The protein component of ribonuclease P from Candidatus Nealsonbacteria poses an awkward chemical problem. The site is crowded with lysines and arginines, whose flexible, charged ends are comfortable in water, and among them lie hydrophobic side chains and exposed backbone. A binder has to cover that mixed surface while compensating the polar groups from which it strips water.

The target sequence is: MLPKINRLKKKKDFEHVLKQGRGLKDGFLSLKFAQNGRDSTRFGFVVGRKVSSKAVIRNKIKRRLRELARVRLGEIKKGFDVVVVAGKGAGVENKEATATIFNHLIIKLLN

The starting design, a 70-residue minibinder with four helices, is: SDEEMEEVVRRFEEIAPDVVVQGKQAFSLLLNGPEEDSDKGMEEIGKLVTVVPKHVNDDEFNLLLDYFAN

Predicted starting complex, target first:
């Protein structure tokens, strides 16, 4: 489970990343990231309705993405806020593809 | 929940209907467009998020972002 200190929650923090952040895209995942001036990196996840019309499924995909971030947290540079956006293709049946794409996408955030 | 999302969207559409349309268009450029349109999509999202936070709390903001990403 991704620790609370590593979760982006406040709308102002999302706003900052989405306005000022640098963007990357790979397949059905996109992200924006910006320096946050803190000692920890934080993640927010947006999962669109084209992934699933059901909130239960979208929340399952958000949990999957949080776990991918958690597993690599020690390898990721500190001091960034990151918003990850998942589009069509990030469904529950594409677990391996989602992991592969997520890992490629965060390469610029690795130590 | 889907019910919470639809209620937040309905309320927000009464306040700022054009922002809902623009938000869905910006996220569509980001997610579904060619690479060159993804930069434009990210810029348009940046503009929209200055308006949205004034009308919703943190949880509602996240629901709207999920909605826009359709």
């Amino acid at each position: 489970m991704l620790p609370k200190i590593n979760r982006l929650k406040k709308k102002k923090d999302f706003e900052h990343v989405l306005k000022q952040g640098r963007g990357l895209k790979d397949g059905f995942l996109s992200l924006k990231f910006a320096q946050n001036g803190r000692d920890s990196t934080r993640f927010g996840f947006v999962v669109g309705r084209k992934v699933s019309s059901k909130a239960v499924i979208r929340n399952k995909i958000k949990r999957r993405l949080r776990e991918l971030a958690r597993v690599r947290l020690g390898e990721i540079k500190k001091g960034f806020d990151v918003v990850v956006v998942a589009g069509k293709g990030a469904g529950v049946e594409n677990k391996e593809a989602t992991a592969t794409i997520f890992n490629h996408l965060i390469i610029k955030l690795l130590n | 929940s889907d019910e919470e999302m639809e209620e937040v969207v309905r309320r927000f559409e009464e306040i700022a209907p054009d922002v809902v349309v623009q938000g869905k268009q910006a996220f569509s450029l980001l997610l579904n467009g060619p690479e060159e349109d993804s930069d434009k999509g990210m810029e348009e999202i940046g503009k929209l998020v200055t308006v949205v936070p004034k009308h919703v709390n943190d949880d509602e903001f996240n629901l709207l972002l999920d909605y826009f990403a359709n």

All structures and binding outcomes here are computational estimates, and none has been measured. Each candidate is made from the running best, initially the starting design, and compared with it.

The first candidate carries D66W, and its predicted binding is weaker. In the binder's fourth helix, Asp66 hydrogen-bonds to the backbone of target Val47 and forms a salt bridge with target Lys62. Tryptophan cannot stand in for a carboxylate in either role, which probably explains the loss, although the variant has no reliable modelled pose to inspect.

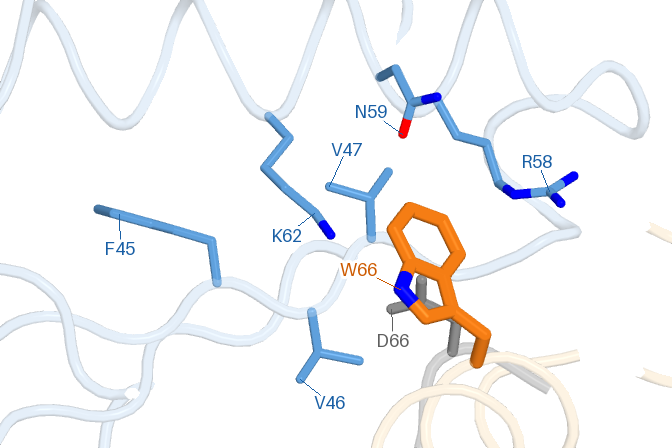
D66W near target Val47 and Lys62, with the old side chain gray, the new one orange and target residues blue. Each close-up shows one of several predicted models, with close polar atoms joined by dashes; the discussion ignores those that don't recur across predictions.

With L31A/T50G, the design is less likely to bind, by the model. Binder Leu31, in the second helix, rests against target Val85 and Gly87, while Thr50, in the third, meets target Lys19. Both edits remove contact surface, and glycine may also loosen the helix. The resulting complex is uncertain, and neither edit can be singled out.

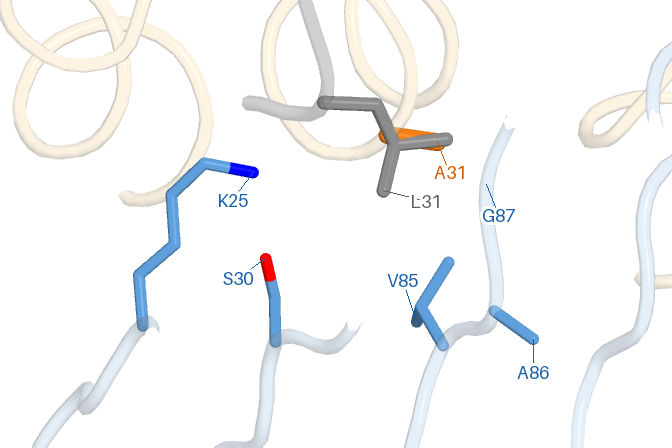
L31A with target Lys25, Val85 and Gly87.

D2F/I45L gives weaker predicted binding. Asp2, at the start of the binder's first helix, pairs with target Arg58 and hydrogen-bonds to the backbone of target Ala55; Ile45, in the third helix, lies against target Leu18. Phenylalanine cannot make those polar interactions, and leucine reshapes a hydrophobic contact. Either could matter, and the model cannot place this candidate with confidence.

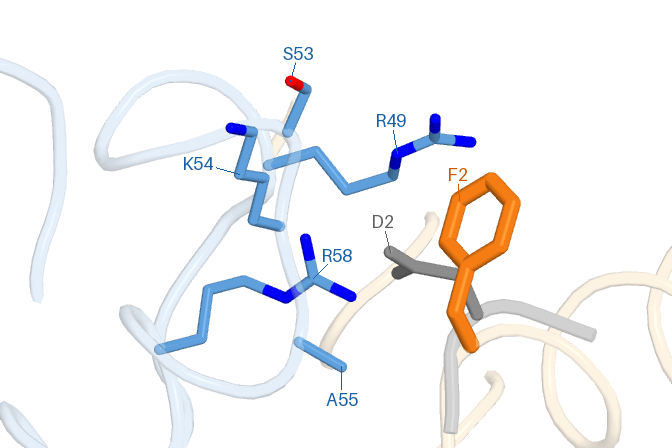
D2F, laid onto the earlier design's pose, beside target Lys54, Ala55 and Arg58.

Next comes P53V, and predicted binding is much stronger. Valine keeps the proline's contacts in the third helix, touching target Lys11 and Glu15 and making a backbone hydrogen bond to Lys11. Nearby, binder Thr50 trades simple packing for hydrogen bonds to target Glu15 and Lys19, while binder Asp59 loses its salt bridge to target Lys9. Proline lacks the amide hydrogen that a helix uses, so replacing it plausibly lets this segment settle better. The edit is carried forward.

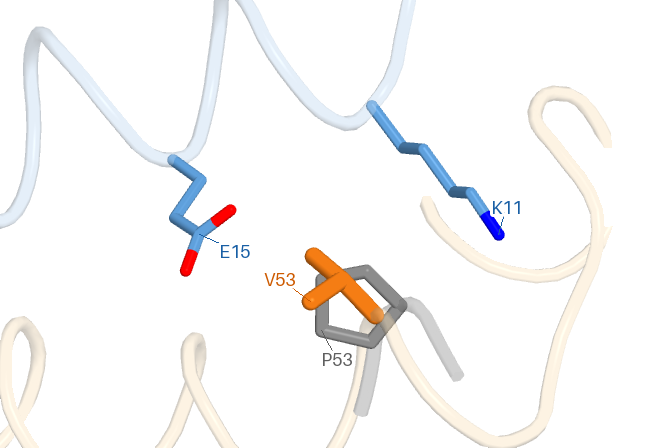
P53V beside target Lys11 and Glu15.

G46E makes the design much less likely to bind, by the model. Gly46, in the third helix, only grazes target Leu18 and Lys19. Glutamate reaches Lys19, and binder Asn70 picks up target Arg49, but hydrogen bonds vanish between binder Thr50 and target Glu15 and between the backbones of binder Ala69 and target Arg49. The added bulk may shift the binder enough to outweigh any charge attraction.

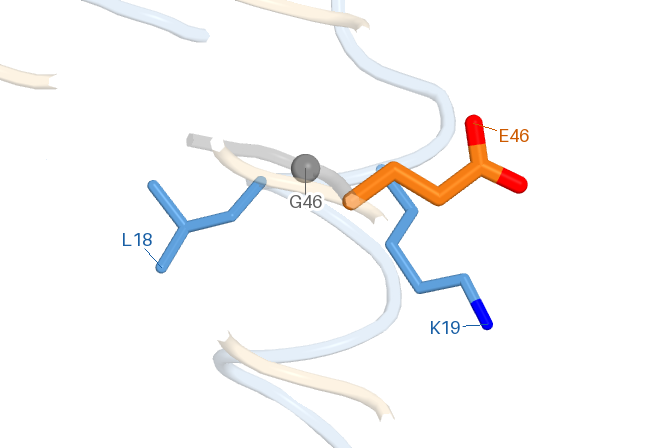
G46E next to target Leu18 and Lys19.

For S38W/A69T, predicted binding is far weaker. Ser38, in the third helix, just brushes target Lys25, and Ala69, in the binder's tail, shares a backbone hydrogen bond with target Arg49. A bulky indole could crowd the first site, or a branched threonine could disturb the backbone at the second. No dependable pose emerges to distinguish these possibilities.

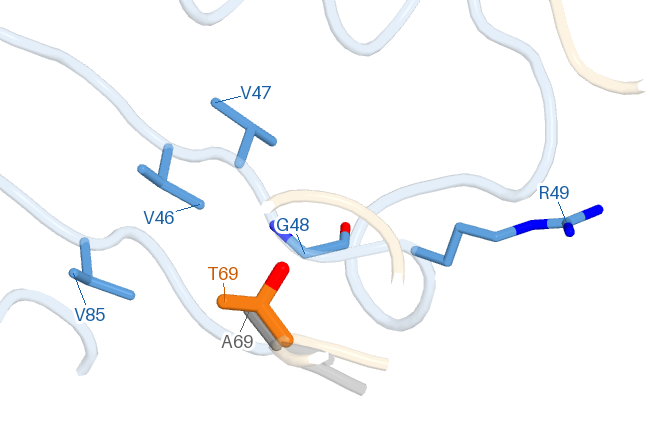
A69T with target Val47, Gly48 and Arg49.

The candidate V49L/N62H is much less likely to bind, by the model. In the third helix, Leu49 touches target Glu15 and Leu18 as valine does. In the fourth, His62 keeps the contact with target Phe14 and adds a hydrogen bond to the backbone of target Lys9. Binder Leu30 loses its backbone hydrogen bond to target Lys25, but the contacts hardly explain so large a drop.

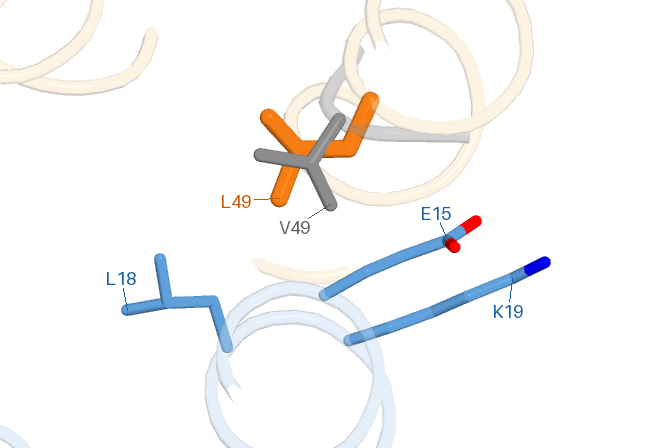
V49L among target Glu15, Leu18 and Lys19.

M42W yields stronger predicted binding. From the third helix, Met42 contacts target Gly23, Leu24 and Lys32. Tryptophan gives up Leu24 and a backbone hydrogen bond to Lys32, but spreads across the target's Leu18, Gly23, Ser30, Leu31, Lys32 and Val85. Its broad ring seems to suit this meeting of helix and sheet, even though binder Leu65 loses touch with target Leu18. This candidate becomes the running best.

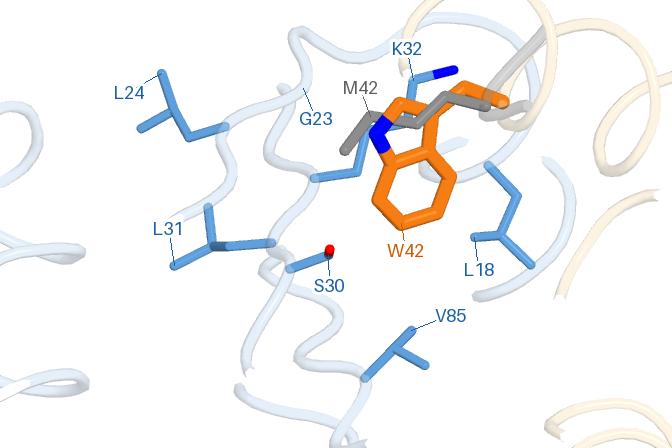
M42W with target Leu18, Gly23, Ser30, Leu31, Lys32 and Val85.

E36K leaves predicted binding about the same. Neither side chain at this position, early in the third helix, makes a lasting contact with the target, which probably explains why a charge reversal is tolerated. The edit is not kept.

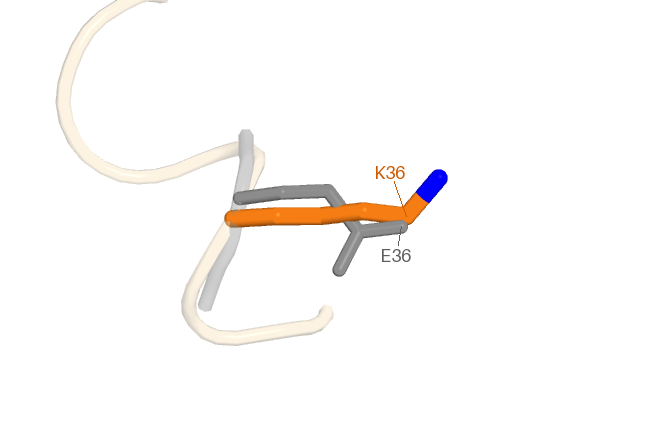
E36K, with no target residue close enough to draw.

With W42D, predicted binding is weaker. Aspartate forms a salt bridge with target Lys32 but gives up the ring's extensive packing. The second helix's contacts also shift: binder Leu29 replaces binder Leu31 in bonding to target Lys25, and binder Leu30 gains interactions with target Ser30 and Val85. An ion pair is apparently a poor exchange for covering this hydrophobic surface, so tryptophan stays.

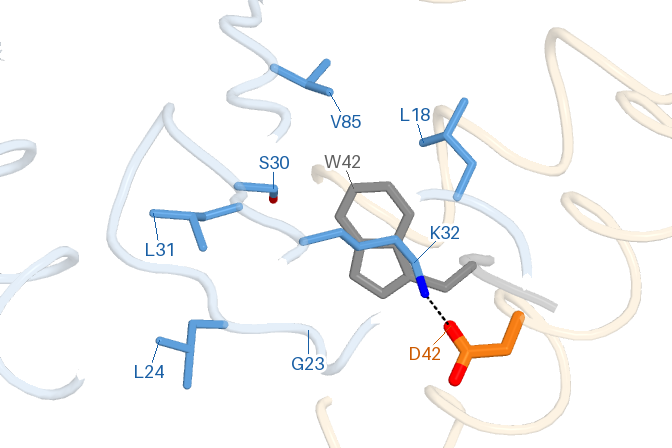
W42D near target Leu18, Lys32 and Val85.

N57D is about as likely to bind as the running best, by the model. In the loop before the fourth helix, both asparagine and aspartate only skim target Lys11. A negative charge so loosely placed seems to add little, and Asn57 is retained.

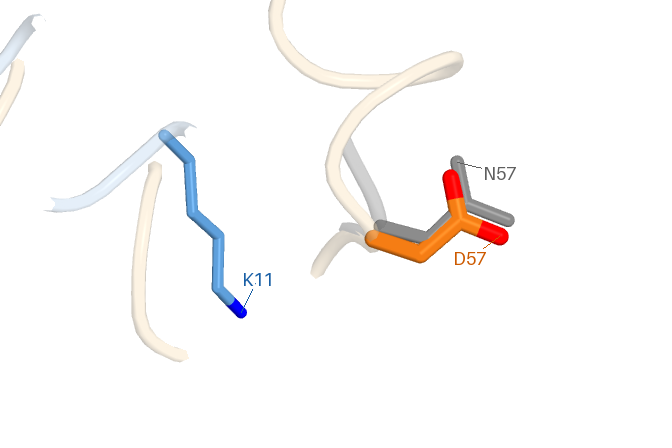
N57D beside target Lys11.

The pair E14A/G23L makes the design more likely to bind, by the model. These binder positions, in the first and second helices, have no steady hold on the target before or after. Elsewhere, binder Leu31 loses its backbone hydrogen bond to target Lys25 and binder Trp42 leaves target Gly23, so the contacts do not explain the gain. Alanine and leucine both favor helices and might steady the fold, though their contributions cannot be separated. Both join the running best.

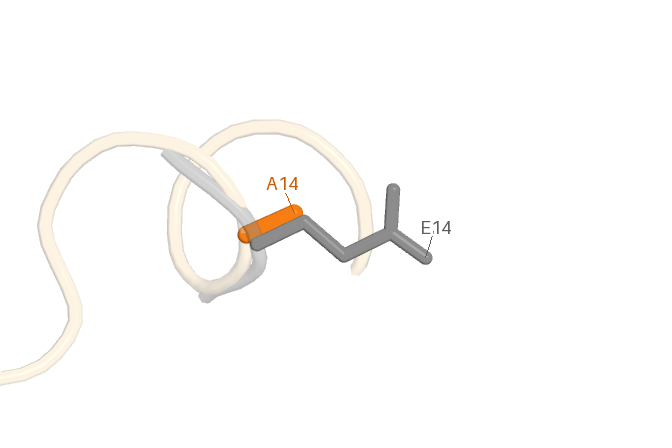
E14A, with no target residue near enough to show.

S38A brings no real change in predicted binding. Alanine, like serine, sits at the fringe of target Lys25, suggesting that the hydroxyl contributes little here. The running best keeps Ser38.

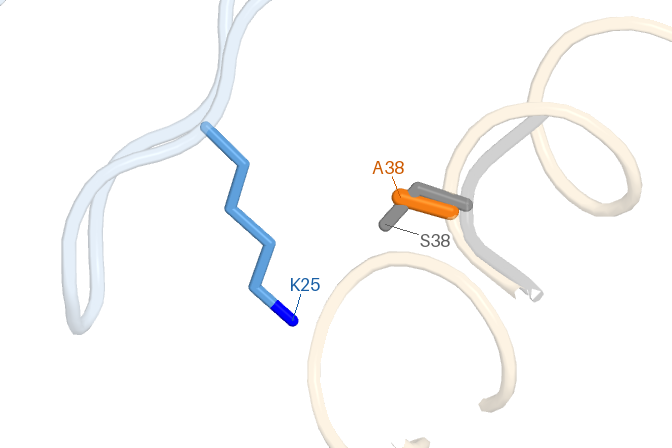
S38A next to target Lys25.

After M5W, the design is less likely to bind, by the model. Either side chain lies against target Arg49 from the first helix, but with tryptophan, binder Asp2 loses its hold on target Ala55 and its salt bridge to target Arg58. The larger ring may push the end of the helix away from those partners.

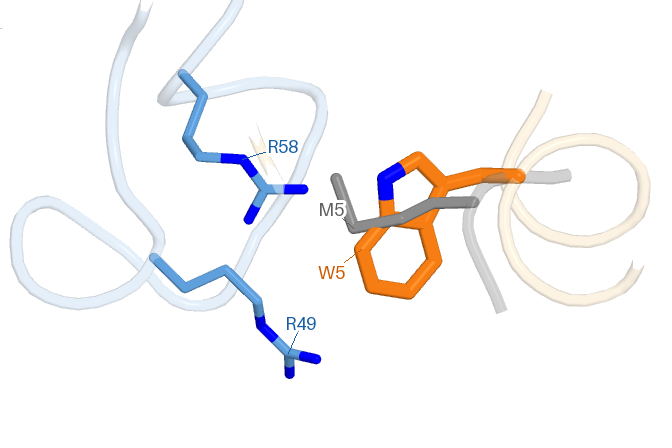
M5W with target Arg49 and Arg58.

Predicted binding is much weaker for V49K/D58E. Binder Val49 sits against target Glu15 and Leu18, while Asp58, at the start of the fourth helix, touches target Lys10 and hydrogen-bonds to the backbone of target Lys11. Lysine brings charge to a partly hydrophobic contact, and glutamate may overreach the backbone partner. With no trustworthy pose, both explanations remain conjecture.

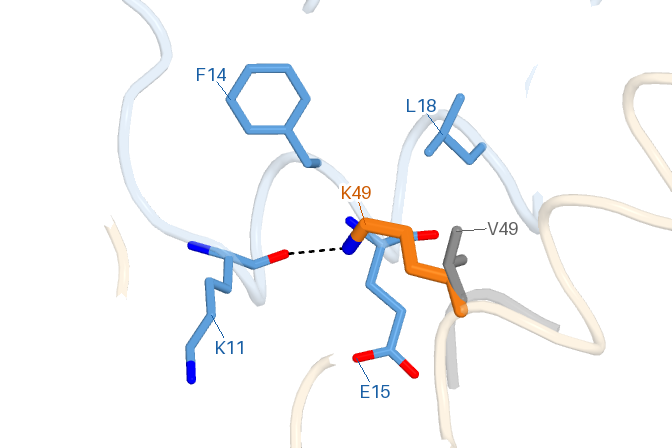
V49K near target Lys11, Phe14, Glu15 and Leu18.

With E6K, predicted binding is essentially unchanged. This first-helix position has no persistent target partner with either charge. Neighboring binder Met5 loses contact with target Arg49 at little apparent cost, and the edit is not carried forward.

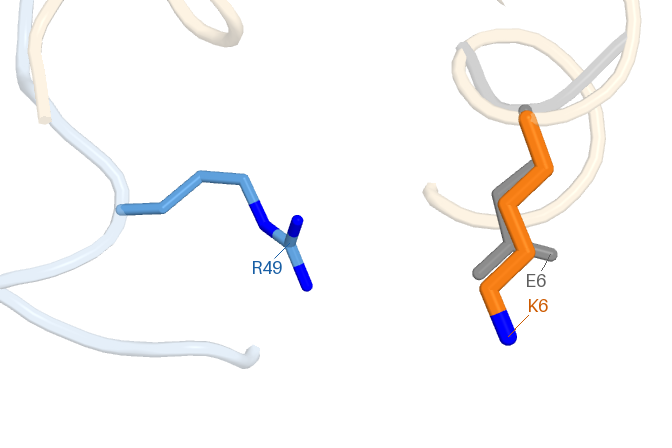
E6K with target Arg49.

W42D/D58Y is far less likely to bind, by the model. It removes both the ring that covers target Leu18 and Val85 and the carboxylate that bonds to the backbone of target Lys11, and the binder finds no convincing placement. W42D alone is unfavorable in an earlier background, so it probably contributes; the tyrosine's share is not isolated.

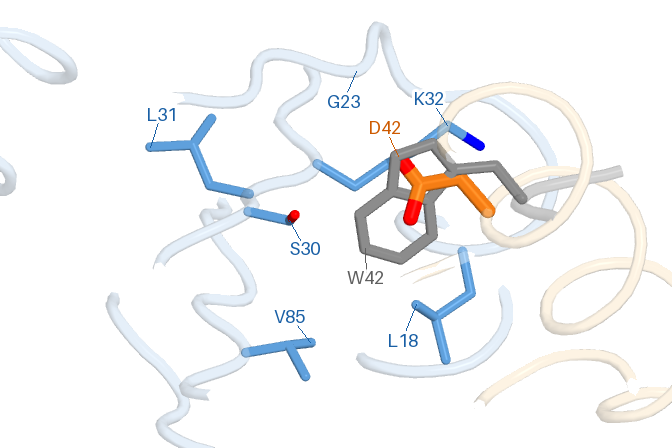
W42D among target Leu18, Ser30, Leu31, Lys32 and Val85.

L65Y results in much weaker predicted binding. From the fourth helix, Leu65 nestles against target Phe14 and Val46, whereas tyrosine keeps only Val46. Binder Asp2 also loses target Ala55, and binder Met5 loses target Arg49. The longer, polar-tipped ring probably fits poorly and shifts the binder enough to disturb the first helix.

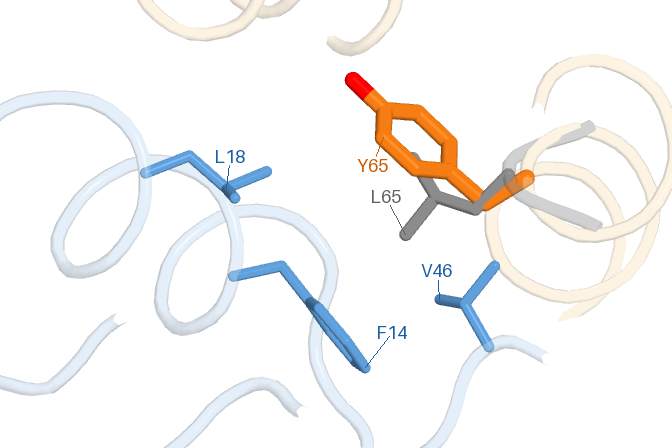
L65Y beside target Phe14, Leu18 and Val46.

The best design overall is E14A/G23L/M42W/P53V, with a confidently modelled interface and much stronger predicted binding than the start.

Its sequence is: SDEEMEEVVRRFEAIAPDVVVQLKQAFSLLLNGPEEDSDKGWEEIGKLVTVVVKHVNDDEFNLLLDYFAN

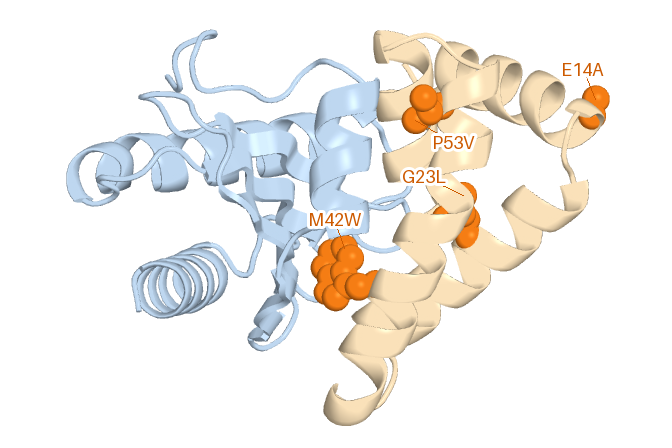
The final complex, with the target pale blue, the binder pale orange and side chains that differ from the start as orange spheres.

The predictions favor a binder with a closely fitted hydrophobic center. Tryptophan at binder position 42 spans target Leu18 and the sheet around Lys32 and Val85, and valine is preferred to proline at position 53. In the modelled complex, binder Phe27 and Leu31 cover target Val85, binder Ile45 and Val49 cover target Leu18, and binder Phe61 and Leu65 cover target Phe14. Away from the interface, binder Ala14 and Leu23 are favored as a pair.

Around that center, the predictions favor short polar side chains with specific partners. Binder Asp2, Asp58 and Asp66 each hydrogen-bond to the target's backbone, with Asp2 and Asp66 also forming salt bridges, and binder Thr50 bonds to target Glu15 and Lys19. Simply adding acid near a target lysine brings no predicted gain at binder positions 42, 46 or 57. The model also argues against putting larger aromatic rings at positions 5, 65 and 66, where it prefers methionine, leucine and aspartate, respectively.